The target is the anti-sigma F factor antagonist from Clostridia.

Target sequence: MKFIFDKQGDTLIVHMQGELDHHSSVSFRNALEGMINKTNAKKLLLDFKGVPFMDSSGVGVIIGRYKSISQRGGQVWVTNLSPQVKKVMEVSGLFNIIKVRK

Starting antibody Fv, numbered sequentially along each chain: VH: QVQLVQSGAEVKKPGASVKVSCKASGYTSDEYGINWVRQAPGQGLEWMGWIFPIGGSTNYAQKVQGRVTMTADTSTSTAYMDLRSLRSDDTAVYYCAREGENPSGGGMAVWGQGTTVTVSS VL: DIVMTQTPLSLSVTPGQPASISCKSSQSVLTSLGNNRLYWYLQKPGQPPQLLIYKASNRASGVPDRFSGSGSGTDFTLKISRVEAEDVGIYYCMQGYSASNTFGQGTKVEIK

Computed backbone of the complex, before any changes:
């Protein structure tokens, strides 16, 4: 899993590449926390364009990032969901707690 | 070295409910999904569902949909599986399981010891 | 649901001889990034299951190199190059491609 950070206005955009699973969660958490602290961003957009597959382990990673950011008074969106990733999010109830931006 | 410790054996009558607990110790995190898997006597493994303690997100197997509720208490690192309207074919050993600390790409590397639930009239 | 079919369901092996177990899925478990979401477990007598192989071909931590997994898409094989007494138990394949995991029926491996 690779991550590319981009800032547009008050939004920190995270371009993710690879499969989102437990294997990638530690490096993703560390990279994201480091960048949020550096930029003091309060809006986070997770770009799934490079993430064609997410398993059940990826659900926990997304929930963890949502809770971490929300506890700091920030907001999290997701975008560019593949059909497979969207289905996993629907089944797991993630859309009840995270927003989709088109 | 995360460990999953489950509650003790249960004997129930048809129509009752059972609630099995699964407590994580050692290296723990509420970002790890807890799977529940059961095994009837002499039968294979049957996945029942998973829960993510952070946020309480769940997904249940179709066969138990409507009868099962999975919950978690992150303050005690404990997950619960509540199965209602018990039938004799719910007699099984119930396991909790999760991914390990080493990369496994969604494989269940850590298992509880199992909880025997017997449903008999 | 993705149906997982194992063959054989039972296997008797002379100690030191190889064993091979087939697992077939009703639909492909290969992601567009080339990862097979297929897992192998061993359940020894009286014990919980233990993870042997993840993503079709990767040995879990502590698993001896006599265990190997292969295959792609819908057809997978677990091989034990030389069966030892401690390898006795029931072997299960599992798919982790869909949100709802499913296991094969199991293959009982015995020493004769």
């Amino acid at each position: 899993m690779k991550f590319i950070f981009d800032k547009q206005g008050d939004t920190l955009i995270v371009h993710m590449q690879g499969e989102l699973d437990h294997h990638s969660s530690v490096s993703f958490r560390n990279a994201l926390e480091g960048m949020i602290n550096k930029t003091n961003a309060k809006k986070l957009l997770l770009d799934f364009k490079g993430v064609p597959f997410m398993d059940s382990s990826g659900v926990g990673v997304i929930i963890g990032r949502y809770k971490s950011i929300s506890q700091r008074g920030g907001q999290v969106w997701v975008t560019n969901l593949s059909p497979q990733v969207k289905k996993v999010m629907e089944v797991s109830g993630l859309f009840n707690i995270i927003k989709v931006r088109k | 070295q995360v460990q999953l410790v489950q509650s003790g054996a249960e004997v129930k009558k048809p129509g009752a409910s059972v609630k099995v607990s699964c407590k994580a110790s050692g290296y723990t995190s509420d970002e790890y999904g807890i799977n529940w898997v059961r095994q009837a006597p002499g039968q294979g493994l049957e996945w029942m569902g998973w829960i993510f303690p952070i946020g309480g997100s769940t997904n249940y197997a179709q066969k138990v949909q409507g009868r099962v509720t999975m919950t978690a208490d992150t303050s005690t690192s404990t997950a619960y599986m509540d199965l209602r309207s018990l039938r004799s074919d719910d007699t099984a050993v119930y396991y909790c399981a999760r991914e390990g600390e080493n990369p496994s790409g969604g494989g269940m590397a850590v298992w509880g010891q199992g909880t025997t639930v017997t449903v008999s009239s | 649901d993705i149906v997982m079919t194992q063959t054989p369901l039972s296997l008797s092996v002379t100690p030191g001889q190889p064993a091979s177990i087939s697992c077939k899925s009703s639909q492909s478990v290969l992601t567009s990034l080339g990862n097979n979401r297929l897992y192998w477990y061993l359940q020894k007598p009286g014990q919980p299951p233990q993870l042997l192989i993840y993503k079709a071909s990767n040995r879990a931590s502590g698993v001896p190199d006599r265990f190997s997994g292969s295959g792609s898409g819908t057809d997978f094989t677990l091989k034990i190059s030389r069966v030892e007494a401690e390898d006795v138990g029931i072997y299960y394949c599992m798919q982790g491609y869909s949100a709802s995991n499913t296991f094969g029926q199991g293959t009982k491996v015995e020493i004769k």

All structures and outcomes here are computed predictions, and none has been measured in an experiment.

## Step 1: VH Gly55 and Glu99

Take VH glycine 55 to alanine with VH glutamate 99 to aspartate: predicted binding goes down sharply. Gly55 only grazes target Ile63 and Lys67, while Glu99 hydrogen-bonds to target His22 and Ser57. Alanine may crowd the helix, or the shorter acid may sit badly, but the variant has no reliable pose to judge from. The starting design stays.

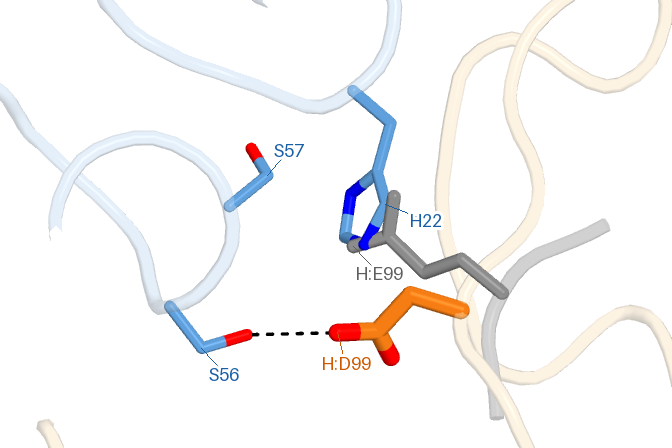
VH glutamate 99 to aspartate, with the old side chain gray, the new one orange, and target His22, Ser56 and Ser57 blue. The close-ups each come from a single predicted structure, whose polar contacts are dashed; the text counts only contacts that most of the models share.

## Step 2: VH Glu101

The model says VH glutamate 101 to serine leaves the interface about as strong as before. Neither residue makes a lasting contact with the target, which probably explains the indifference. Glu101 is retained.

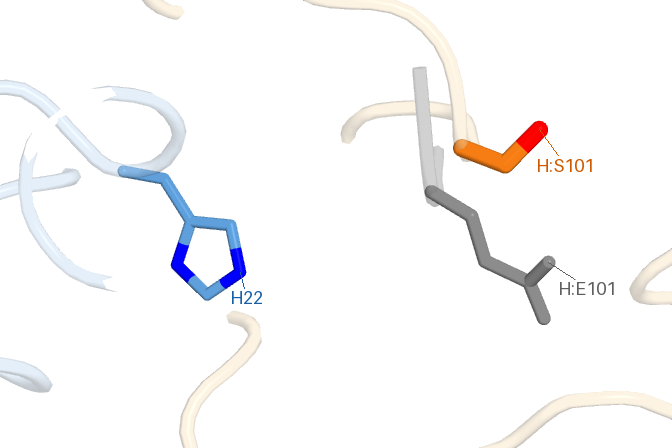
VH glutamate 101 to serine, with target His22.

## Step 3: VL Leu33 and Arg37

Versus the best design so far, VL leucine 33 to aspartate with VL arginine 37 to tyrosine is predicted to bind far worse. Leu33 rests on target Gly18, Glu19 and Pro52, and Arg37 forms salt bridges with target Glu19, Asp21 and Asp55. The variant cannot be placed confidently, but adding an acid and removing a base plausibly suits this acidic patch poorly. Both mutations are dropped.

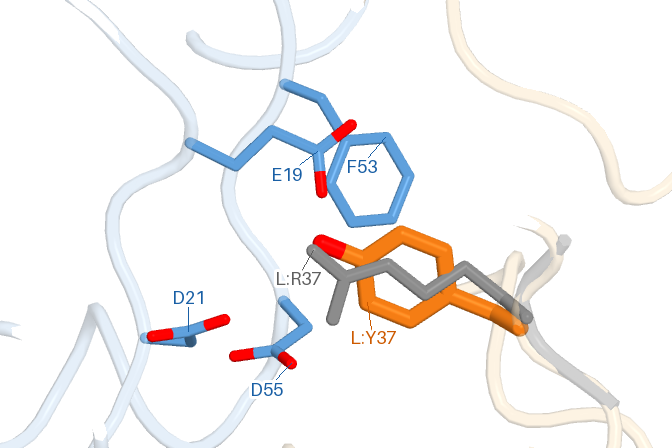
VL arginine 37 to tyrosine, overlaid on the earlier pose, with target Glu19, Asp21, Phe53 and Asp55.

## Step 4: VH Trp50

Where VH tryptophan 50 is changed to phenylalanine, predicted affinity slips. Trp50 lies against target Ser56, Val59 and Ser92. A smaller ring may cover that surface less well, although the new pose is uncertain. Tryptophan stays.

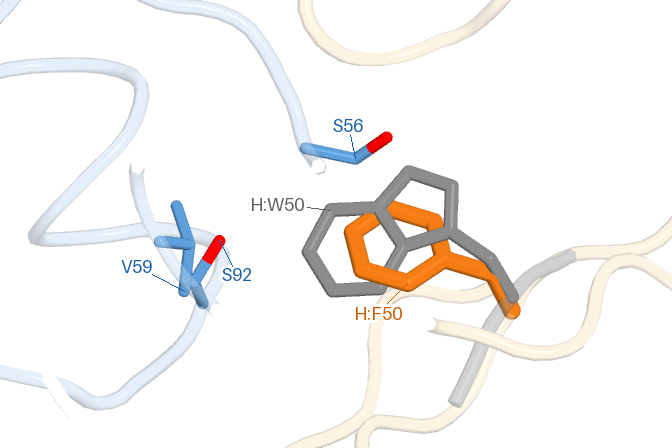
VH tryptophan 50 to phenylalanine, with target Ser56, Val59 and Ser92.

## Step 5: VH Gly100

In the presence of VH glycine 100 to arginine, modelled binding appears greatly enhanced. Gly100 hardly reaches target His22, whereas Arg100 makes a backbone hydrogen bond to it. VH Asn102 gains a similar bond, and VH Pro103 meets target Val26. No salt bridge appears, so the benefit may come from steadying CDR-H3 by replacing a flexible glycine. This becomes the best design so far.

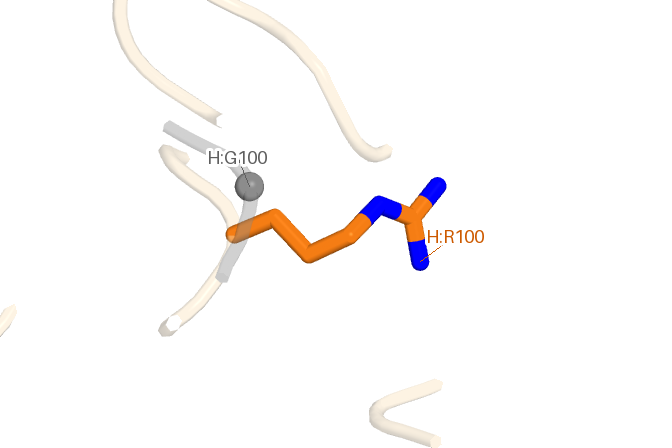
VH glycine 100 to arginine, with no target residue near enough to draw.

## Step 6: VH Tyr32 and Glu99

Take VH tyrosine 32 to aspartate with VH glutamate 99 to glutamine: predicted binding goes down. Tyr32 hydrogen-bonds to and leans on target Arg29, while Asp32 only brushes target His22. Gln99 keeps the bond to His22 but loses the one to target Ser57. The contacts just gained by VH Asn102 and Pro103 also vanish. Neither mutation can be blamed alone, and neither is kept.

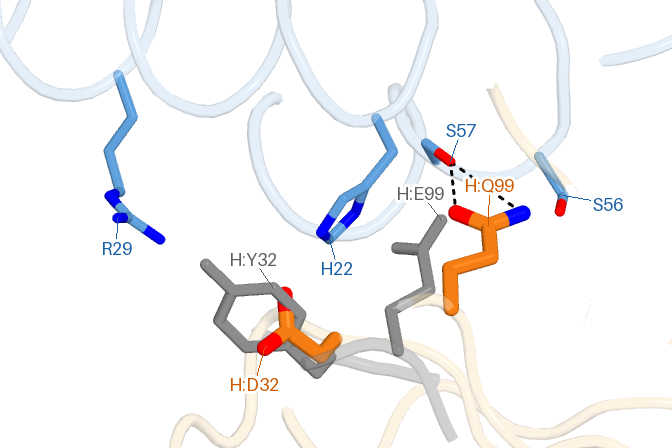
VH glutamate 99 to glutamine and tyrosine 32 to aspartate, with target His22, Arg29 and Ser57.

## Step 7: VH Glu99 and Asn102

The model says VH glutamate 99 to glycine with VH asparagine 102 to leucine greatly weakens the interface. Both original residues hydrogen-bond to target His22, so the loop's fit around it may be disturbed. No dependable pose emerges, and the pair is discarded.

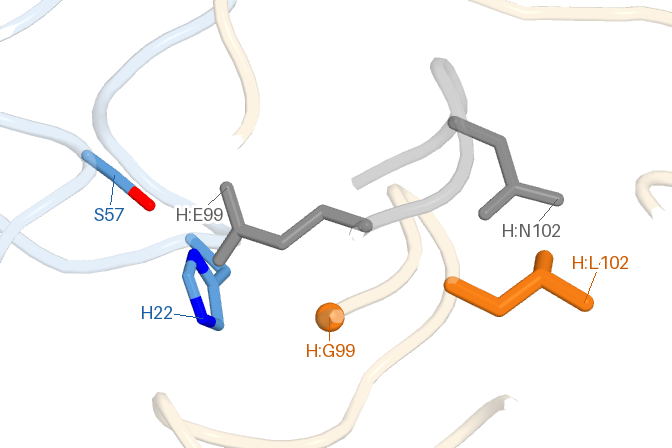
VH glutamate 99 to glycine and asparagine 102 to leucine, with target His22 and Ser57.

## Step 8: VH Gly106 and VL Tyr97

Against the best design so far, VH glycine 106 to arginine with VL tyrosine 97 to asparagine is expected to bind much worse. Gly106 makes a backbone hydrogen bond to target His22, and Tyr97 packs against target Phe53. Crowding or lost aromatic packing could be responsible, but the variant's placement is unresolved. Neither mutation is kept.

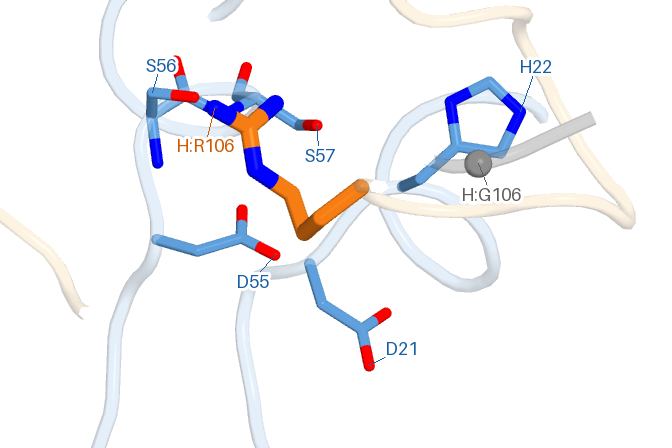
VH glycine 106 to arginine, overlaid on the earlier pose, with target Asp21, His22 and Asp55.

## Step 9: VL Leu33

Where VL leucine 33 is changed to isoleucine, computed affinity falls. Both side chains touch target Gly18, Glu19 and Pro52, so the contacts do not explain the loss. Leucine stays.

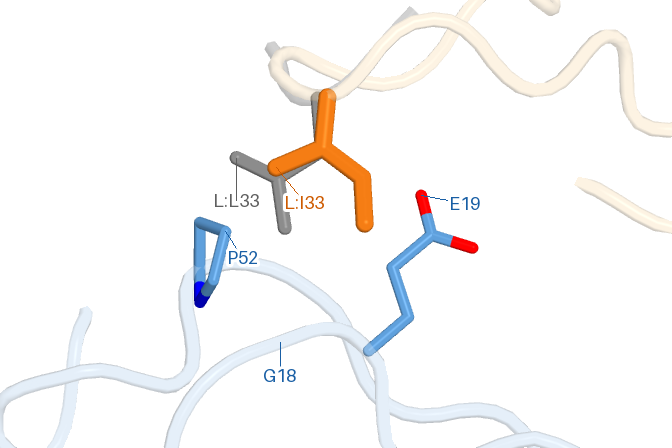
VL leucine 33 to isoleucine, with target Gly18, Glu19 and Pro52.

## Step 10: VH Asn59

With VH asparagine 59 to glutamine, predicted binding appears greatly diminished. Asn59 sits against target Val91. In the variant the pose shifts, Gln59 hydrogen-bonds to the backbone of target Met1, and VH Pro103 leaves target His23 and Val26. The longer amide may not fit the original arrangement, and it is dropped.

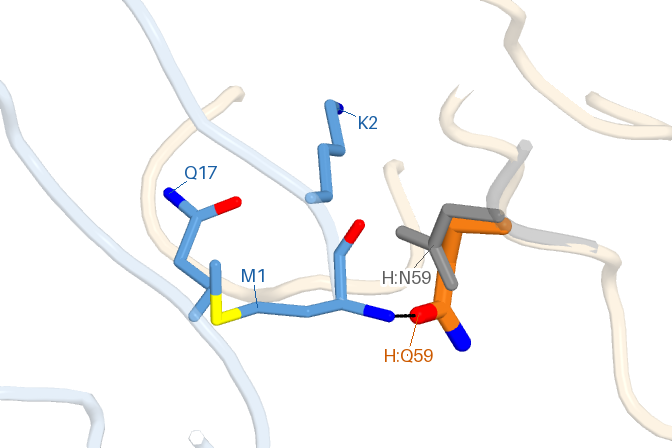
VH asparagine 59 to glutamine, with the old binder overlaid on the new pose beside target Met1, Lys2 and Gln17.

## Step 11: VH Gly105 and Gly106

Consider VH glycine 105 to phenylalanine with VH glycine 106 to isoleucine: predicted binding drops steeply. Position 105 gains a backbone hydrogen bond to target His22, while position 106 trades its own for packing. That exchange hardly explains so large a loss, but the loop may need conformations that glycine adopts easily. Both glycines stay.

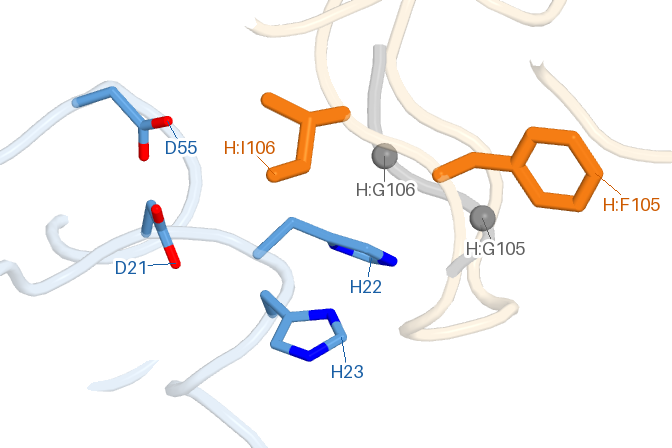
VH glycine 106 to isoleucine and glycine 105 to phenylalanine, with target Asp21, His22, His23 and Asp55.

## Step 12: VH Ile54 and VL Arg37

The model says VH isoleucine 54 to phenylalanine with VL arginine 37 to serine weakens the interface. Phe54 keeps the packing against target Ile63 and Lys67 and adds Tyr66, while VH Asp30 gains a salt bridge to Lys67. Ser37, however, loses all of the arginine's steady contacts, which probably outweighs those gains. The pair is set aside.

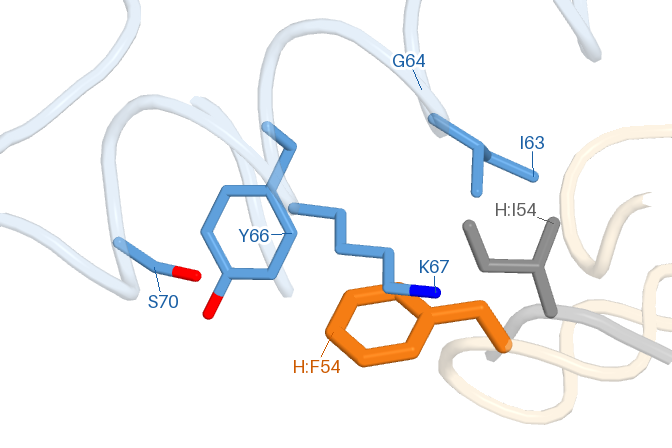
VH isoleucine 54 to phenylalanine, with target Ile63, Tyr66 and Lys67.

## Step 13: VH Ile54

Versus the best design so far, VH isoleucine 54 to methionine is predicted to bind far worse. Packing against target Ile63 and Lys67 fades to a glancing touch, suggesting that flexible methionine settles poorly on this helix. Elsewhere, VL Tyr97 gains contact with target Gln84, while VH Asn102 loses its bond to target His22. Methionine is not kept.

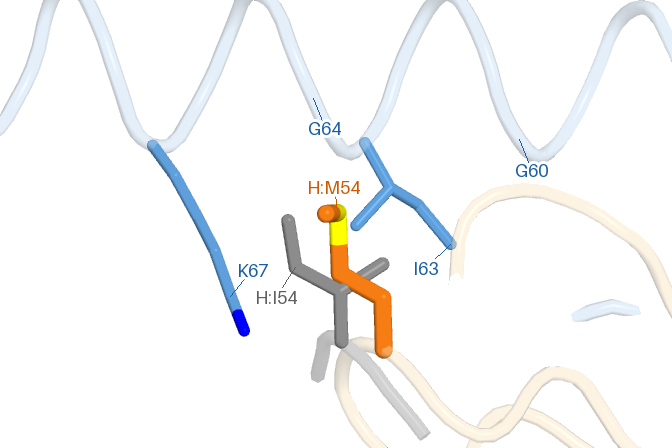
VH isoleucine 54 to methionine, with target Gly60, Ile63, Gly64 and Lys67.

## Step 14: VH Phe52 and Ile54

Where VH phenylalanine 52 to isoleucine accompanies VH isoleucine 54 to tyrosine, predicted affinity climbs. Ile52 keeps target Ser56 and Ile63 but gives up Val59 and Gly60. Tyr54 keeps target Lys67 and exchanges Ile63 for Gly64, whose lack of a side chain may leave room for a flat ring. VL Tyr97 gains a backbone hydrogen bond to target Gln84, while VL Arg37 loses its bridge to target Asp55. The mutations' effects cannot be separated, and both are carried forward.

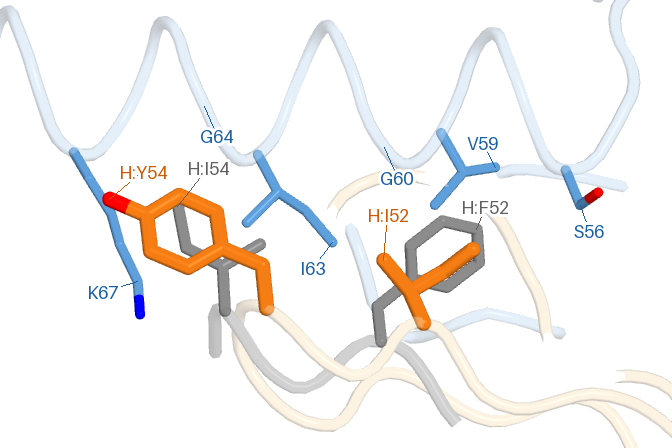
VH phenylalanine 52 to isoleucine and isoleucine 54 to tyrosine, with target Ser56, Ile63, Gly64 and Lys67.

## Step 15: VL Arg37

In the presence of VL arginine 37 to leucine, modelled binding appears severely diminished. Arg37 forms salt bridges with target Glu19 and Asp21 and rests on Phe53, while the variant finds no convincing pose. This single mutation suggests that hydrophobic bulk cannot replace the positive charge. Arginine stays.

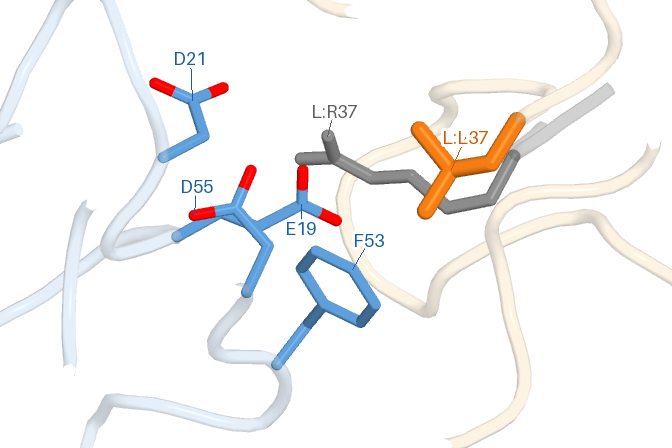
VL arginine 37 to leucine, with target Glu19, Asp21, Phe53 and Asp55.

## Step 16: VH Glu99

Take VH glutamate 99 to proline: predicted binding goes up sharply. Glu99 hydrogen-bonds to target His22 and Ser57 but lies near the like charge of Asp55. Pro99 simply packs against His22. VH Tyr32 gains contacts with target His22 and Ser57, and VH Glu101 a backbone hydrogen bond to target His23, although VH Arg100 releases His22 and VH Ile52 leaves target Ile63.

Proline may both relieve repulsion and stiffen the loop. Glutamine and glycine also remove the charge, but neither is tested alone. Pro99 joins the best design so far.

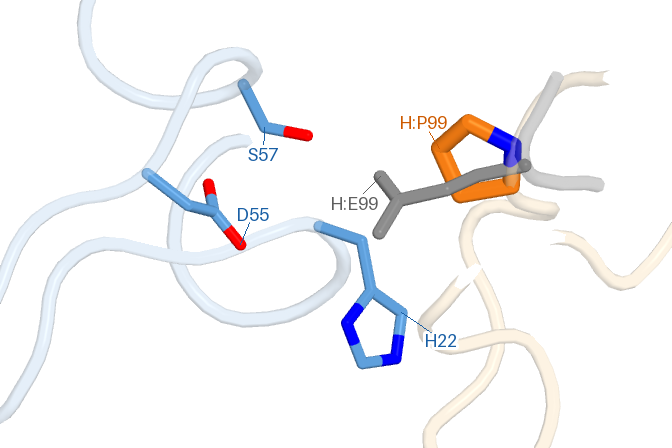
VH glutamate 99 to proline, with target His22, Asp55 and Ser57.

## Step 17: VL Thr31

The model says VL threonine 31 to lysine greatly weakens the interface. Thr31 hydrogen-bonds to target Glu19 and nestles against Phe53. Lysine complements the acid's charge but may be too long for this spot, though its pose is too uncertain to tell. Threonine stays.

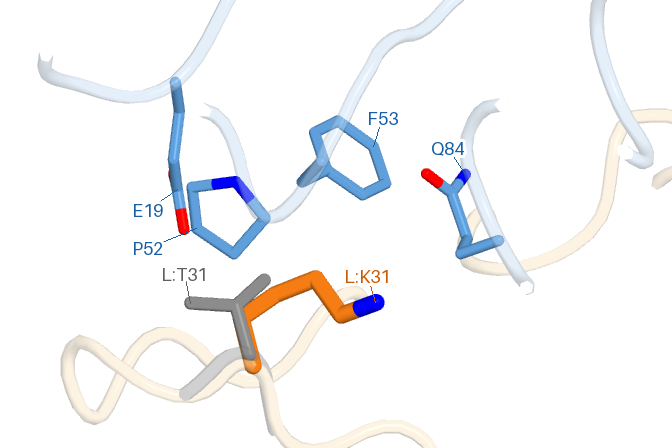
VL threonine 31 to lysine, with target Glu19, Pro52, Phe53 and Gln84.

## Step 18: VH Glu31

Compared with the best design so far, VH glutamate 31 to arginine is expected to bind worse. Packing against target Gly60 survives, but salt bridges with target Arg29 and Arg65 give way to closely spaced positive charges. Repulsion is the likely cost, and glutamate stays.

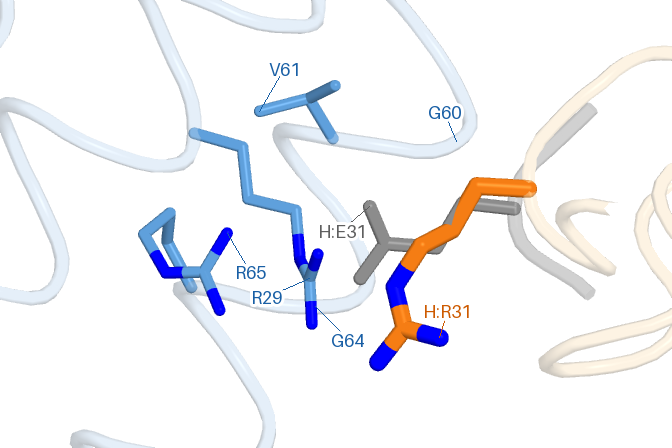
VH glutamate 31 to arginine, with target Arg29, Gly60 and Arg65.

## What the predictions favor

The overall best design comes from step 16 and is predicted to bind far better than the start. It carries VH phenylalanine 52 to isoleucine, isoleucine 54 to tyrosine, glutamate 99 to proline and glycine 100 to arginine, with VL unchanged.

Final sequence: VH: QVQLVQSGAEVKKPGASVKVSCKASGYTSDEYGINWVRQAPGQGLEWMGWIIPYGGSTNYAQKVQGRVTMTADTSTSTAYMDLRSLRSDDTAVYYCARPRENPSGGGMAVWGQGTTVTVSS VL: DIVMTQTPLSLSVTPGQPASISCKSSQSVLTSLGNNRLYWYLQKPGQPPQLLIYKASNRASGVPDRFSGSGSGTDFTLKISRVEAEDVGIYYCMQGYSASNTFGQGTKVEIK

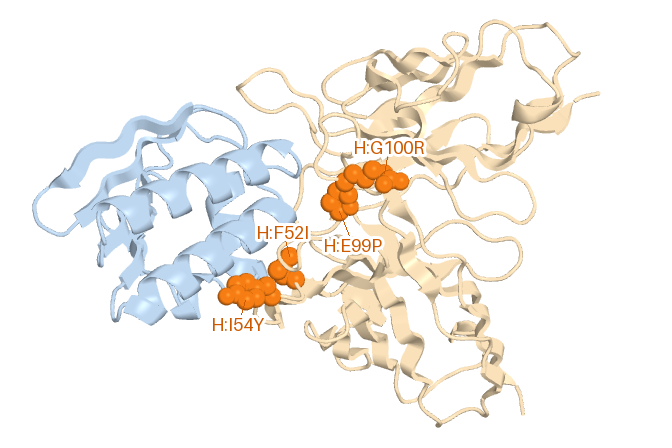
The final complex, with the target pale blue, the binder pale orange and the side chains that differ from the start as orange spheres.

The predictions favor matched charges: VL Arg37 against target Glu19 and Asp21, and VH Glu31 against target Arg29 and Arg65. Around target His22 and His23, they favor a CDR-H3 that makes backbone hydrogen bonds, with VH Pro99 and Arg100 and with glycines left at 105 and 106.

Along the target helix from Ser56 to Lys67, they prefer the broad ring of VH Trp50 and the pairing of branched Ile52 with aromatic Tyr54. Compact VH Asn59 suits target Val91. Aromatic VH Tyr32 covers target His22, while small polar VL Thr31, hydrophobic Leu33 and aromatic Tyr97 cover the patch around target Glu19 and Phe53.

The predictions argue against removing or reversing the paired charges, an acid at VH 99, methionine at VH 54, and longer side chains at VH 59 or VL 31. Even conservative swaps at VH 50 and VL 33 cost predicted affinity.